# Substitutions in a minibinder against SecB

The target was preprotein translocase subunit SecB from Bacteroidota.

Target sequence: MSSKKEENIEFQLINIEILESEIKAPTEPLINNIVFSFDIALEQRFNVEQELIFVICDITVFPQANPEQKLGKYRSNCIFKVNNLNKYITDNKKVNLSDNFIVTINSVALSTTRGLMFSLFKGTFLQRAILPLLDPSQYKKERNKQKPYML

Starting binder sequence: NIIYAPMRYRYMPDSENPYIIIDYEIILDEEGNYVEVEIDPDGRVYVDGEEVDVIDEEDFEELEEEGDYAIVEKDDRLYLYIYVDGEVYRFFLI

This is the structural model for those sequences.
Amino acid sequence: MSSKKEENIEFQLINIEILESEIKAPTEPLINNIVFSFDIALEQRFNVEQELIFVICDITVFPQANPEQKLGKYRSNCIFKVNNLNKYITDNKKVNLSDNFIVTINSVALSTTRGLMFSLFKGTFLQRAILPLLDPSQYKKERNKQKPYML
Amino acid sequence: NIIYAPMRYRYMPDSENPYIIIDYEIILDEEGNYVEVEIDPDGRVYVDGEEVDVIDEEDFEELEEEGDYAIVEKDDRLYLYIYVDGEVYRFFLI
């Protein structure tokens, strides 16, 4: 039984852009023990000619008890230089990047955005709103609980 | 024809299931046709609004017709396989 050796992709985070940042005054007074919730969107864009991958994080912060009250907005763009990107993405239609690589650049982008948001929110009513860690293993735990039981 | 799908999550810390994957739009062609994949807080997977089974990789059978798809689990990761233009494409979901 043969195993494939994972290819080493040479890459670097070369730039970070803040596309949007906003803090909105709440329409109702906030309680001291408010729970903040987040909508988190990740998106990749490619520029094969320049050998760039853009990882865009789009974050909305809101009170868990009132999701319609948007309290904060943050949109970031993490720009990665990926050597020989044309070997992994052909004609902007087929992507042959390893799953580990995609998880890595998404994780870097989220961690970078977490730090940026912390800096923006420090000293404001959002200072305790920390972008959470995303743990895919929790999805598997919940799905396994839903399986029918056999005694 | 296929680009890497954007991922959307909602984090609700006081729920029993603090993560959900809200939806994915996987663009199939230049006309903007897409398939939507949603994973709810209980781990159920929906494709275009209908609940679908998650298949272990060892049980996965080759897709044969345009528009056929499967949700496949491999190495604790979840993938969408879809048959488009005579080829099978794999999208990493989570």

All structures here were modeled, so every effect on binding is a prediction rather than a measurement.

## Trial 1: I94K

I94K ranked lower than the starting design, which remained the baseline. It put a charged side chain in place of a hydrophobic one at the binder's C-terminus, in strand 7. Neither version could be placed reliably on the target, so contacts could not explain the difference.

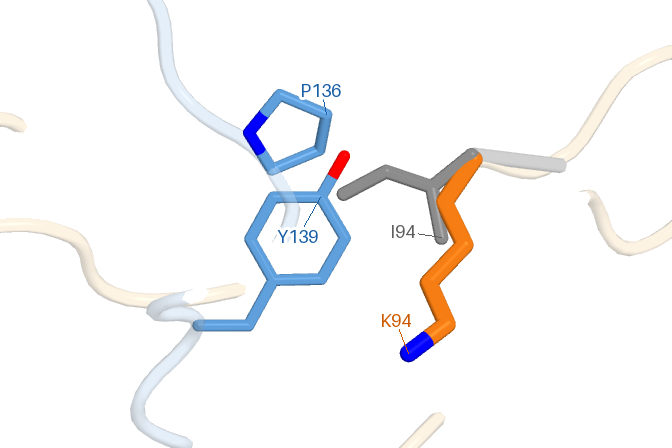
Close-up of I94K with target Pro136 and Tyr139, showing the old side chain in gray, the new one in orange and target residues in blue. The close-ups each come from a single predicted structure, whose polar contacts are dashed; the text follows the consensus of the predictions, so the two can differ.

## Trial 2: Y9F

Y9F gave a better predicted binder and became the baseline. The complex now had a credible arrangement, in which Phe9, in binder strand 1, formed a backbone hydrogen bond with target Ile40 and rested against target Leu134. Removing the hydroxyl plausibly suited this hydrophobic spot, since a buried polar group is costly without a partner.

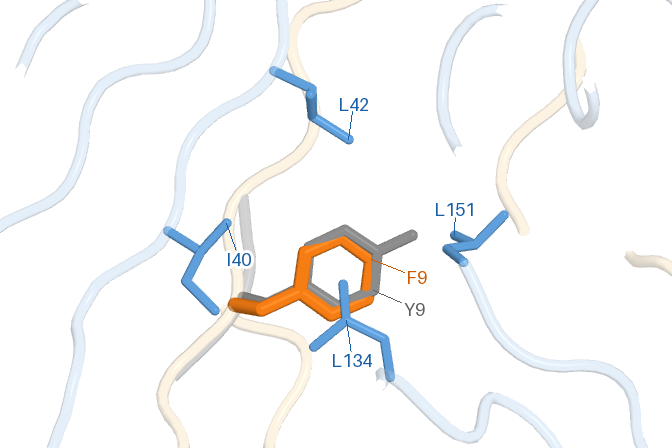
Y9F with target Ile40, Leu42, Leu134 and Leu151.

## Trial 3: M7K

M7K was predicted to be harmless but brought no gain, and was not kept. Both methionine and lysine at this strand 1 position paired with the backbone of target Leu42. That bond uses main-chain atoms, which may explain the tolerance of a new charge.

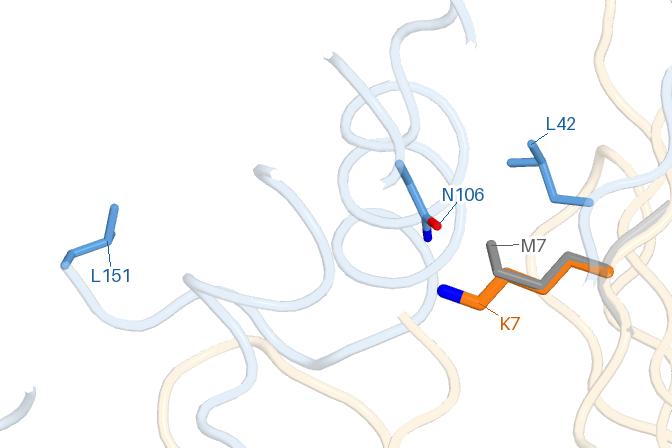
M7K with target Leu42, Asn106 and Leu151.

## Trial 4: P6V

Computed binding went up with P6V, and it was carried forward. Binder Val6 lay against target Glu43, as proline had. Elsewhere, binder Arg77 gained a salt bridge to target Asp99, while binder Met12 lost contact with target Phe62. Valine favors extended structure and restores the backbone NH that proline lacks, so it probably suited strand 1 better.

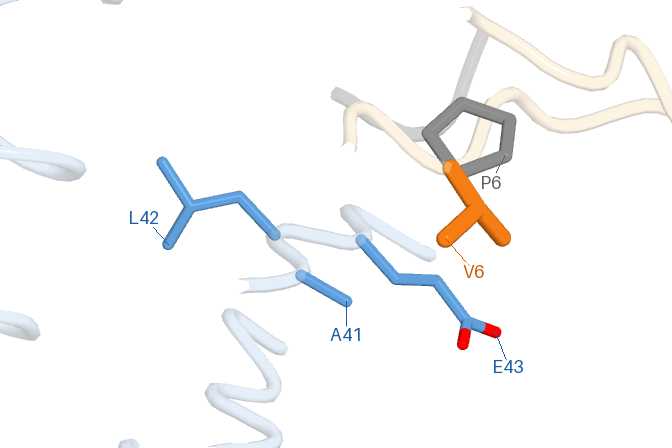
P6V with target Ala41, Leu42 and Glu43.

## Trial 5: V6M, P18Y and I22K

Together, V6M, P18Y and I22K ranked far lower and were discarded. Binder Val6 had contacted target Glu43, whereas loop residue Pro18 and strand 2 residue Ile22 had only grazed target Gln138 and Asp39, respectively. The variant had no dependable binding arrangement, and the loss could not be assigned to one substitution.

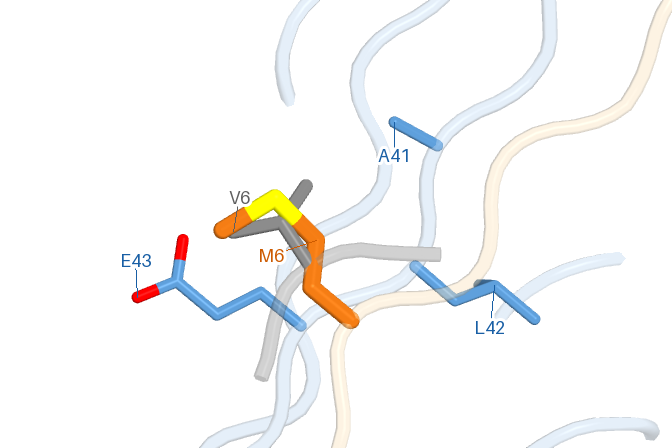
V6M with target Ala41, Leu42 and Glu43.

## Trial 6: P13G

P13G was predicted to be harmful, so the baseline stood. Pro13, in the binder loop after strand 1, had leaned on target Val35. Glycine gave this up, though its backbone hydrogen-bonded to target Gln64 and binder Arg10 gained contact with target Asp39. Those additions apparently did not make up for the proline ring's packing and rigidity.

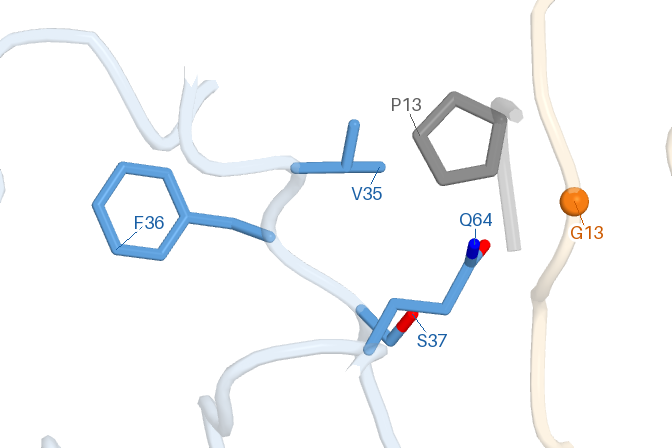
P13G with target Val35, Phe36, Ser37 and Gln64.

## Trial 7: A5G, P13I and G43A

The combination of A5G, P13I and G43A made a much poorer predicted binder and was dropped. No trustworthy complex emerged. Binder Pro13 had contacted target Val35, while Ala5 in strand 1 had only brushed target Leu42 to Gln44, and Gly43 in strand 4 had skimmed target Tyr139. Losing the proline again may have contributed, but was not isolated here.

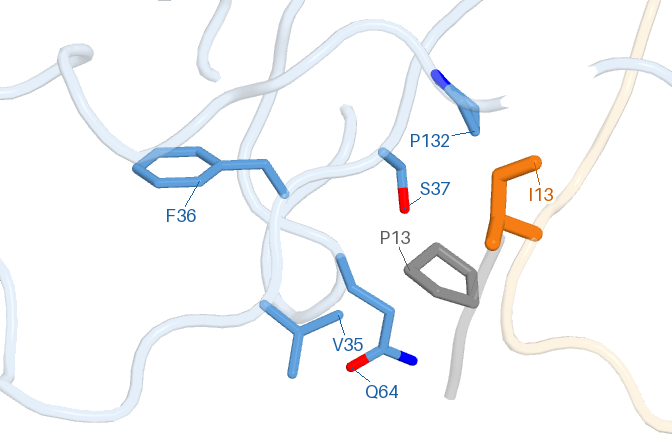
P13I with target Val35, Phe36, Ser37, Gln64 and Pro132.

## Trial 8: F9D, Y11F and D14R

With F9D, Y11F and D14R, computed binding fell sharply, and none was kept. The binder no longer docked convincingly. Its Phe9 had nestled against target Ile40 and Leu134. Its Tyr11 had paired with the backbone of target Phe38, hydrogen-bonded to Ser37 and touched Pro132, and its loop residue Asp14 had engaged target Val35 and Gln64. A carboxylate in the hydrophobic site of Phe9 was a plausible cause, though the other substitutions could also have mattered.

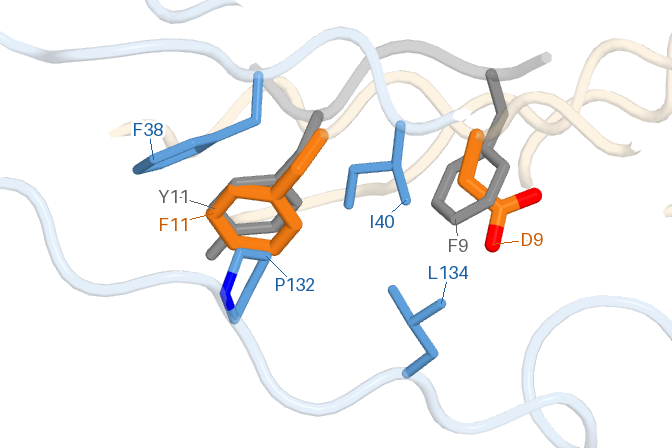
Y11F and F9D with target Phe38, Ile40, Pro132 and Leu134.

## Trial 9: Y4H

Y4H was predicted to be advantageous and entered the baseline. Tyr4, early in binder strand 1, had lain against target Glu43 and Arg45 and hydrogen-bonded to the arginine. Histidine kept the Glu43 contact and hydrogen-bonded there instead, while binder Ile2 gained contact with target Ile89. The smaller polar ring may have fitted this charged surface better.

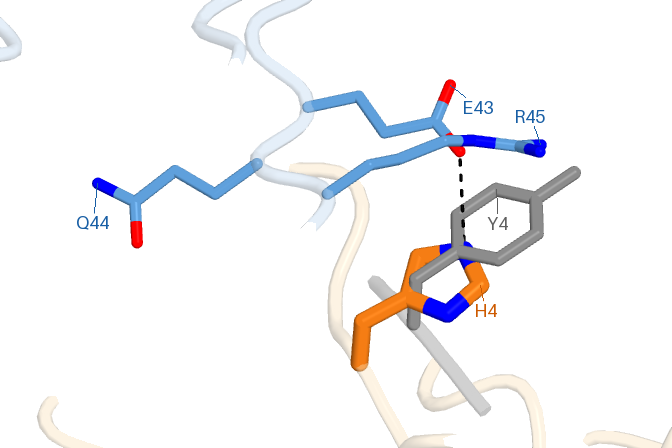
Y4H with target Glu43, Gln44 and Arg45.

## Trial 10: V6L

V6L ranked lower, and valine was retained. Leucine still met target Glu43, but binder His4 lost its hydrogen bond to that residue, and binder Ile2 and Leu78 lost contact with target Ile89 and Arg143. In exchange, binder His4 reached target Phe46 and binder Ala5 paired with the backbone of target Gln44. The longer side chain, with its weaker strand preference, may have shifted the binder's seating.

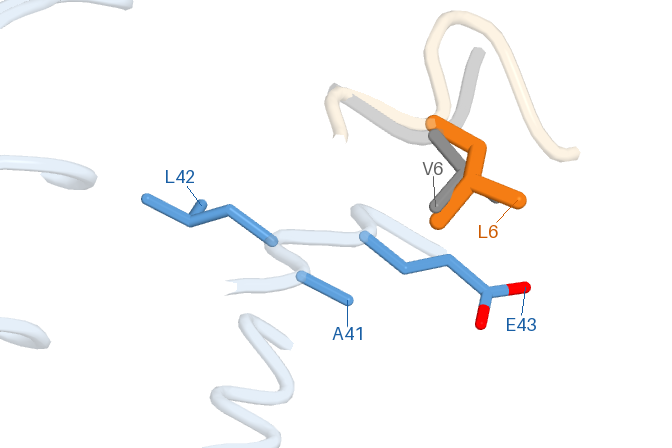
V6L with target Ala41, Leu42 and Glu43.

## Trial 11: M7K, I20G and V84I

As a set, M7K, I20G and V84I were predicted to be helpful and formed the new baseline. Binder Lys7 kept the backbone pairing with target Leu42 but lacked the packing that methionine had by then acquired there. In a binder loop, Gly20 preserved isoleucine's backbone hydrogen bond to target Tyr139. Position 84, in strand 6, had no consistent target contact either way.

Elsewhere, binder Tyr11 and Met12 gained contact with target Phe38 and Phe62, respectively. M7K alone had been neutral on an earlier baseline, but the source of this gain remained unresolved.

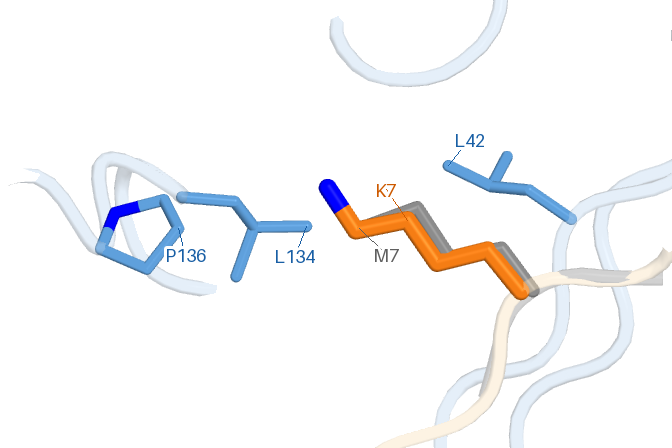
M7K with target Leu42, Leu134 and Pro136.

## Trial 12: V6G, R10L and N17Y

V6G, R10L and N17Y were jointly predicted to be severely damaging and were rejected. The binder's placement became uncertain. Its Val6 had contacted target Glu43, its Arg10 had formed a salt bridge with target Asp39 and lain against Phe62, and its loop residue Asn17 had just reached target Gln138. Leucine cannot form that salt bridge and glycine tends to weaken strands, so either could have contributed.

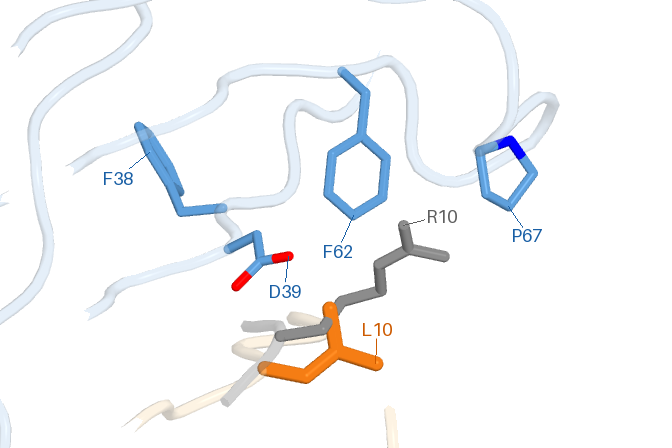
R10L with target Phe38, Asp39, Phe62 and Pro67.

## Trial 13: A5R, Y19H and I21F

A poorer predicted binder resulted from A5R, Y19H and I21F, leaving the baseline unchanged. Binder Arg5 paired with the backbone of target Gln44, which alanine had only brushed. In the binder loop, His19 kept most of tyrosine's contacts with target Leu134, Asp135 and Tyr139 and added hydrogen bonds to Gln138, but lost the bond to the Leu133 backbone.

Binder position 21 stayed marginal to target Tyr139, and binder Tyr11 lost its backbone hydrogen bond to target Ser37. New hydrogen bonds thus did not ensure a gain, though no single substitution could be blamed.

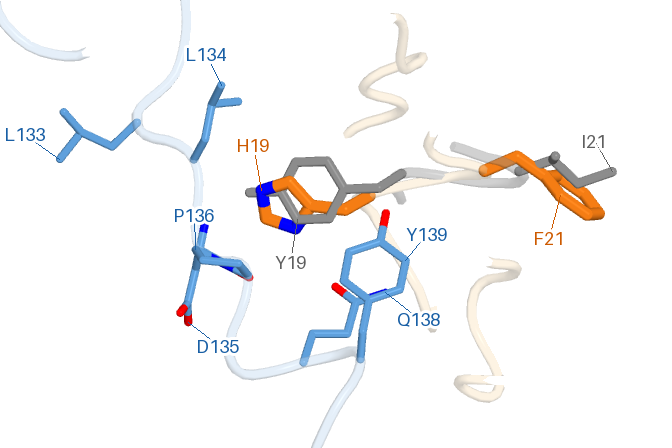
Y19H and I21F with target Leu133, Leu134, Asp135, Pro136, Gln138 and Tyr139.

## Trial 14: V6Y

Computed binding went down with V6Y, which was not adopted. Tyrosine kept valine's contact with target Glu43 and added a hydrogen bond to it. However, binder Tyr11 lost its interactions with target Ser37 and Phe38, and binder Val54 parted from target Arg143. As with leucine, extra bulk at position 6 seemed to disturb contacts elsewhere.

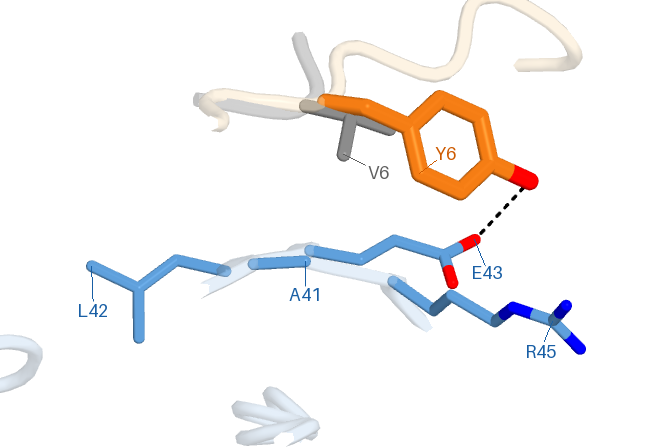
V6Y with target Ala41, Leu42, Glu43 and Arg45.

## Trial 15: R90Y

R90Y was predicted to be tolerated, with no clear change, so the baseline kept arginine. In binder strand 7, Arg90 had formed a salt bridge with target Asp99, whereas tyrosine only grazed target Asn96. Binder Tyr89 gained contact with target Lys93, and binder Met12 lost target Phe62. This salt bridge appeared dispensable.

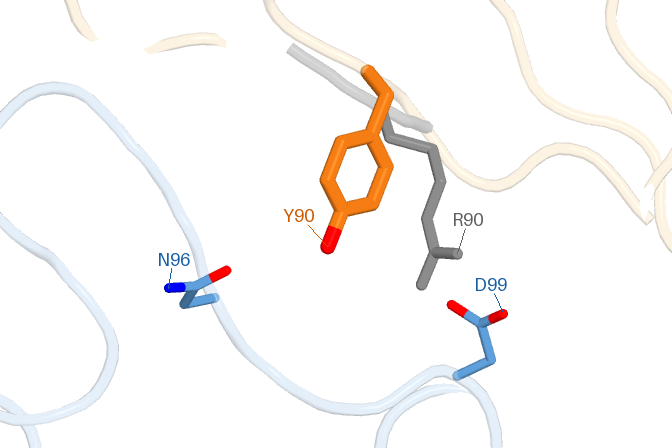
R90Y with target Asn96 and Asp99.

## Trial 16: E87N

E87N ranked about level with the baseline and was not carried forward. Like glutamate, asparagine in binder strand 7 touched and hydrogen-bonded to target Asn92, suggesting that the charge was unnecessary. Elsewhere, binder Tyr11 traded target Phe38 for Leu134, binder Met12 left target Phe62, and binder Tyr19 lost its bond to the target Leu133 backbone, with little net effect.

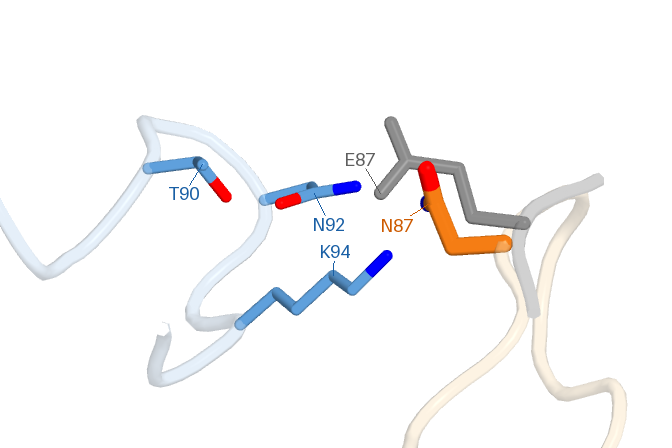
E87N with target Thr90, Asn92 and Lys94.

## Trial 17: P13A

P13A ranked far lower, and proline stayed. Binder Pro13 had sat against target Val35 and Ser37, but alanine made only glancing contact with Phe36 and Ser37. Binder Tyr11 lost its hydrogen bond to target Ser37, and binder Ile2 and His4 lost their packing against target Phe46 and Glu43, although binder Ile94 gained target Pro136. Together with P13G, this suggested that the proline ring helped hold strand 1 in place.

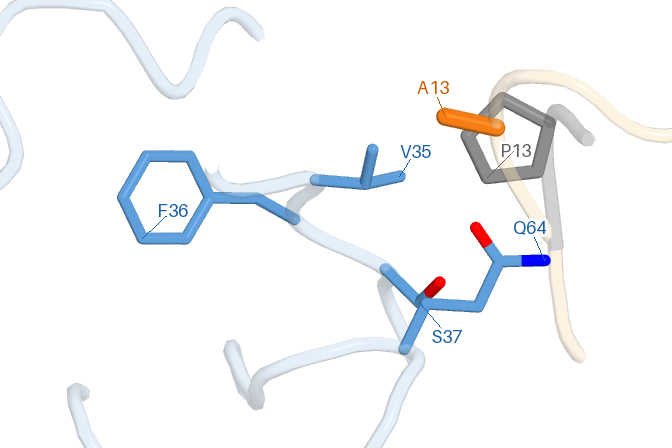
P13A with target Val35, Phe36, Ser37 and Gln64.

## Trial 18: I21P, Y89I and I94S

I21P, Y89I and I94S together gave a better predicted binder and were kept. Binder loop position 21 still only skimmed target Tyr139, and Ile89 in strand 7 took over tyrosine's contact with target Lys94. Binder Ile94 had been loosely near target Pro136, Tyr139 and Lys140, whereas serine made a backbone hydrogen bond to Lys140.

Binder Phe9, Tyr11 and Ser15 gained interactions with target Pro136, Leu134 and Gln64, respectively. Tyr11 lost its Ser37 bond and Phe38 packing, and binder Met12 left target Phe62. The benefit could not be traced to one substitution.

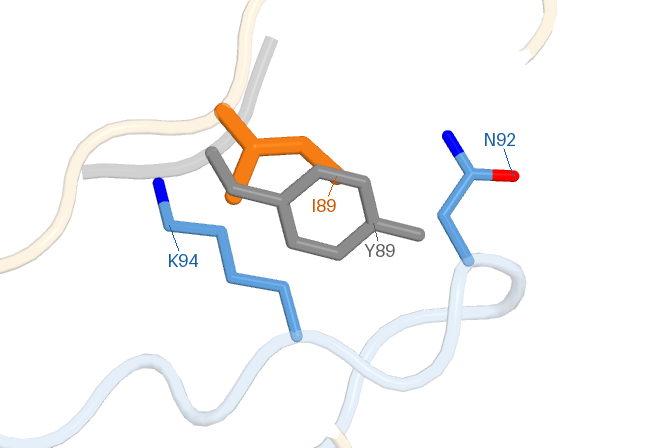
Y89I with target Asn92 and Lys94.

## The final design and the target's preferences

The design from trial 18 was the best overall, ranking far higher than the start with a confidently modeled interface. It carried Y4H, P6V, M7K, Y9F, I20G, I21P, V84I, Y89I and I94S.

Final binder sequence: NIIHAVKRFRYMPDSENPYGPIDYEIILDEEGNYVEVEIDPDGRVYVDGEEVDVIDEEDFEELEEEGDYAIVEKDDRLYLYIYIDGEVIRFFLS

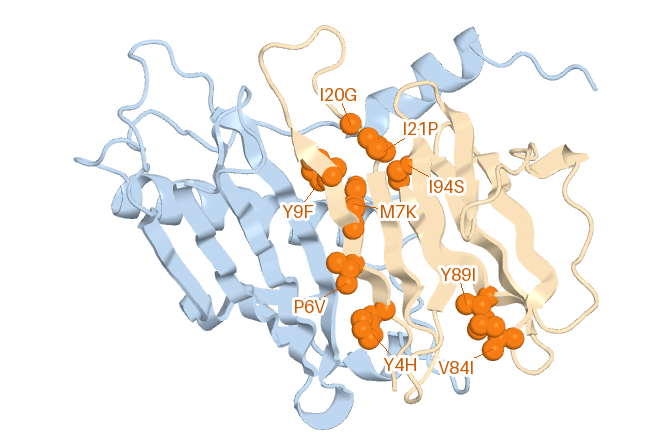
The final complex, with the target in pale blue, the binder in pale orange and side chains that differ from the start as orange spheres.

The predictions favored a binder strand paired along a target strand, with binder Lys7, Phe9 and Tyr11 bonding to the backbones of target Leu42, Ile40 and Phe38. Single substitutions supported histidine at binder position 4, compact valine at 6 beside target Glu43, phenylalanine at 9 against target Ile40 and Leu134, and proline at 13 against target Val35 to Ser37.

Other modeled contacts were not tested in isolation. Binder Arg10, Arg77 and Glu73 formed salt bridges with target Asp39, Asp99 and Arg143, respectively. Aromatic binder residues covered further patches: Tyr11 at target Pro132 and Leu134, Tyr19 at Leu134 to Pro136 and Tyr139, and Phe92 at Asp99 and Val103. Binder positions 7, 87 and 90 each tolerated a change in charge.

The predictions argued against proline or the bulkier leucine and tyrosine at binder position 6, a ring hydroxyl at 9, and glycine or alanine at 13. Overall, they favored side chains that kept the paired strand well seated, even over ones that offered an extra hydrogen bond.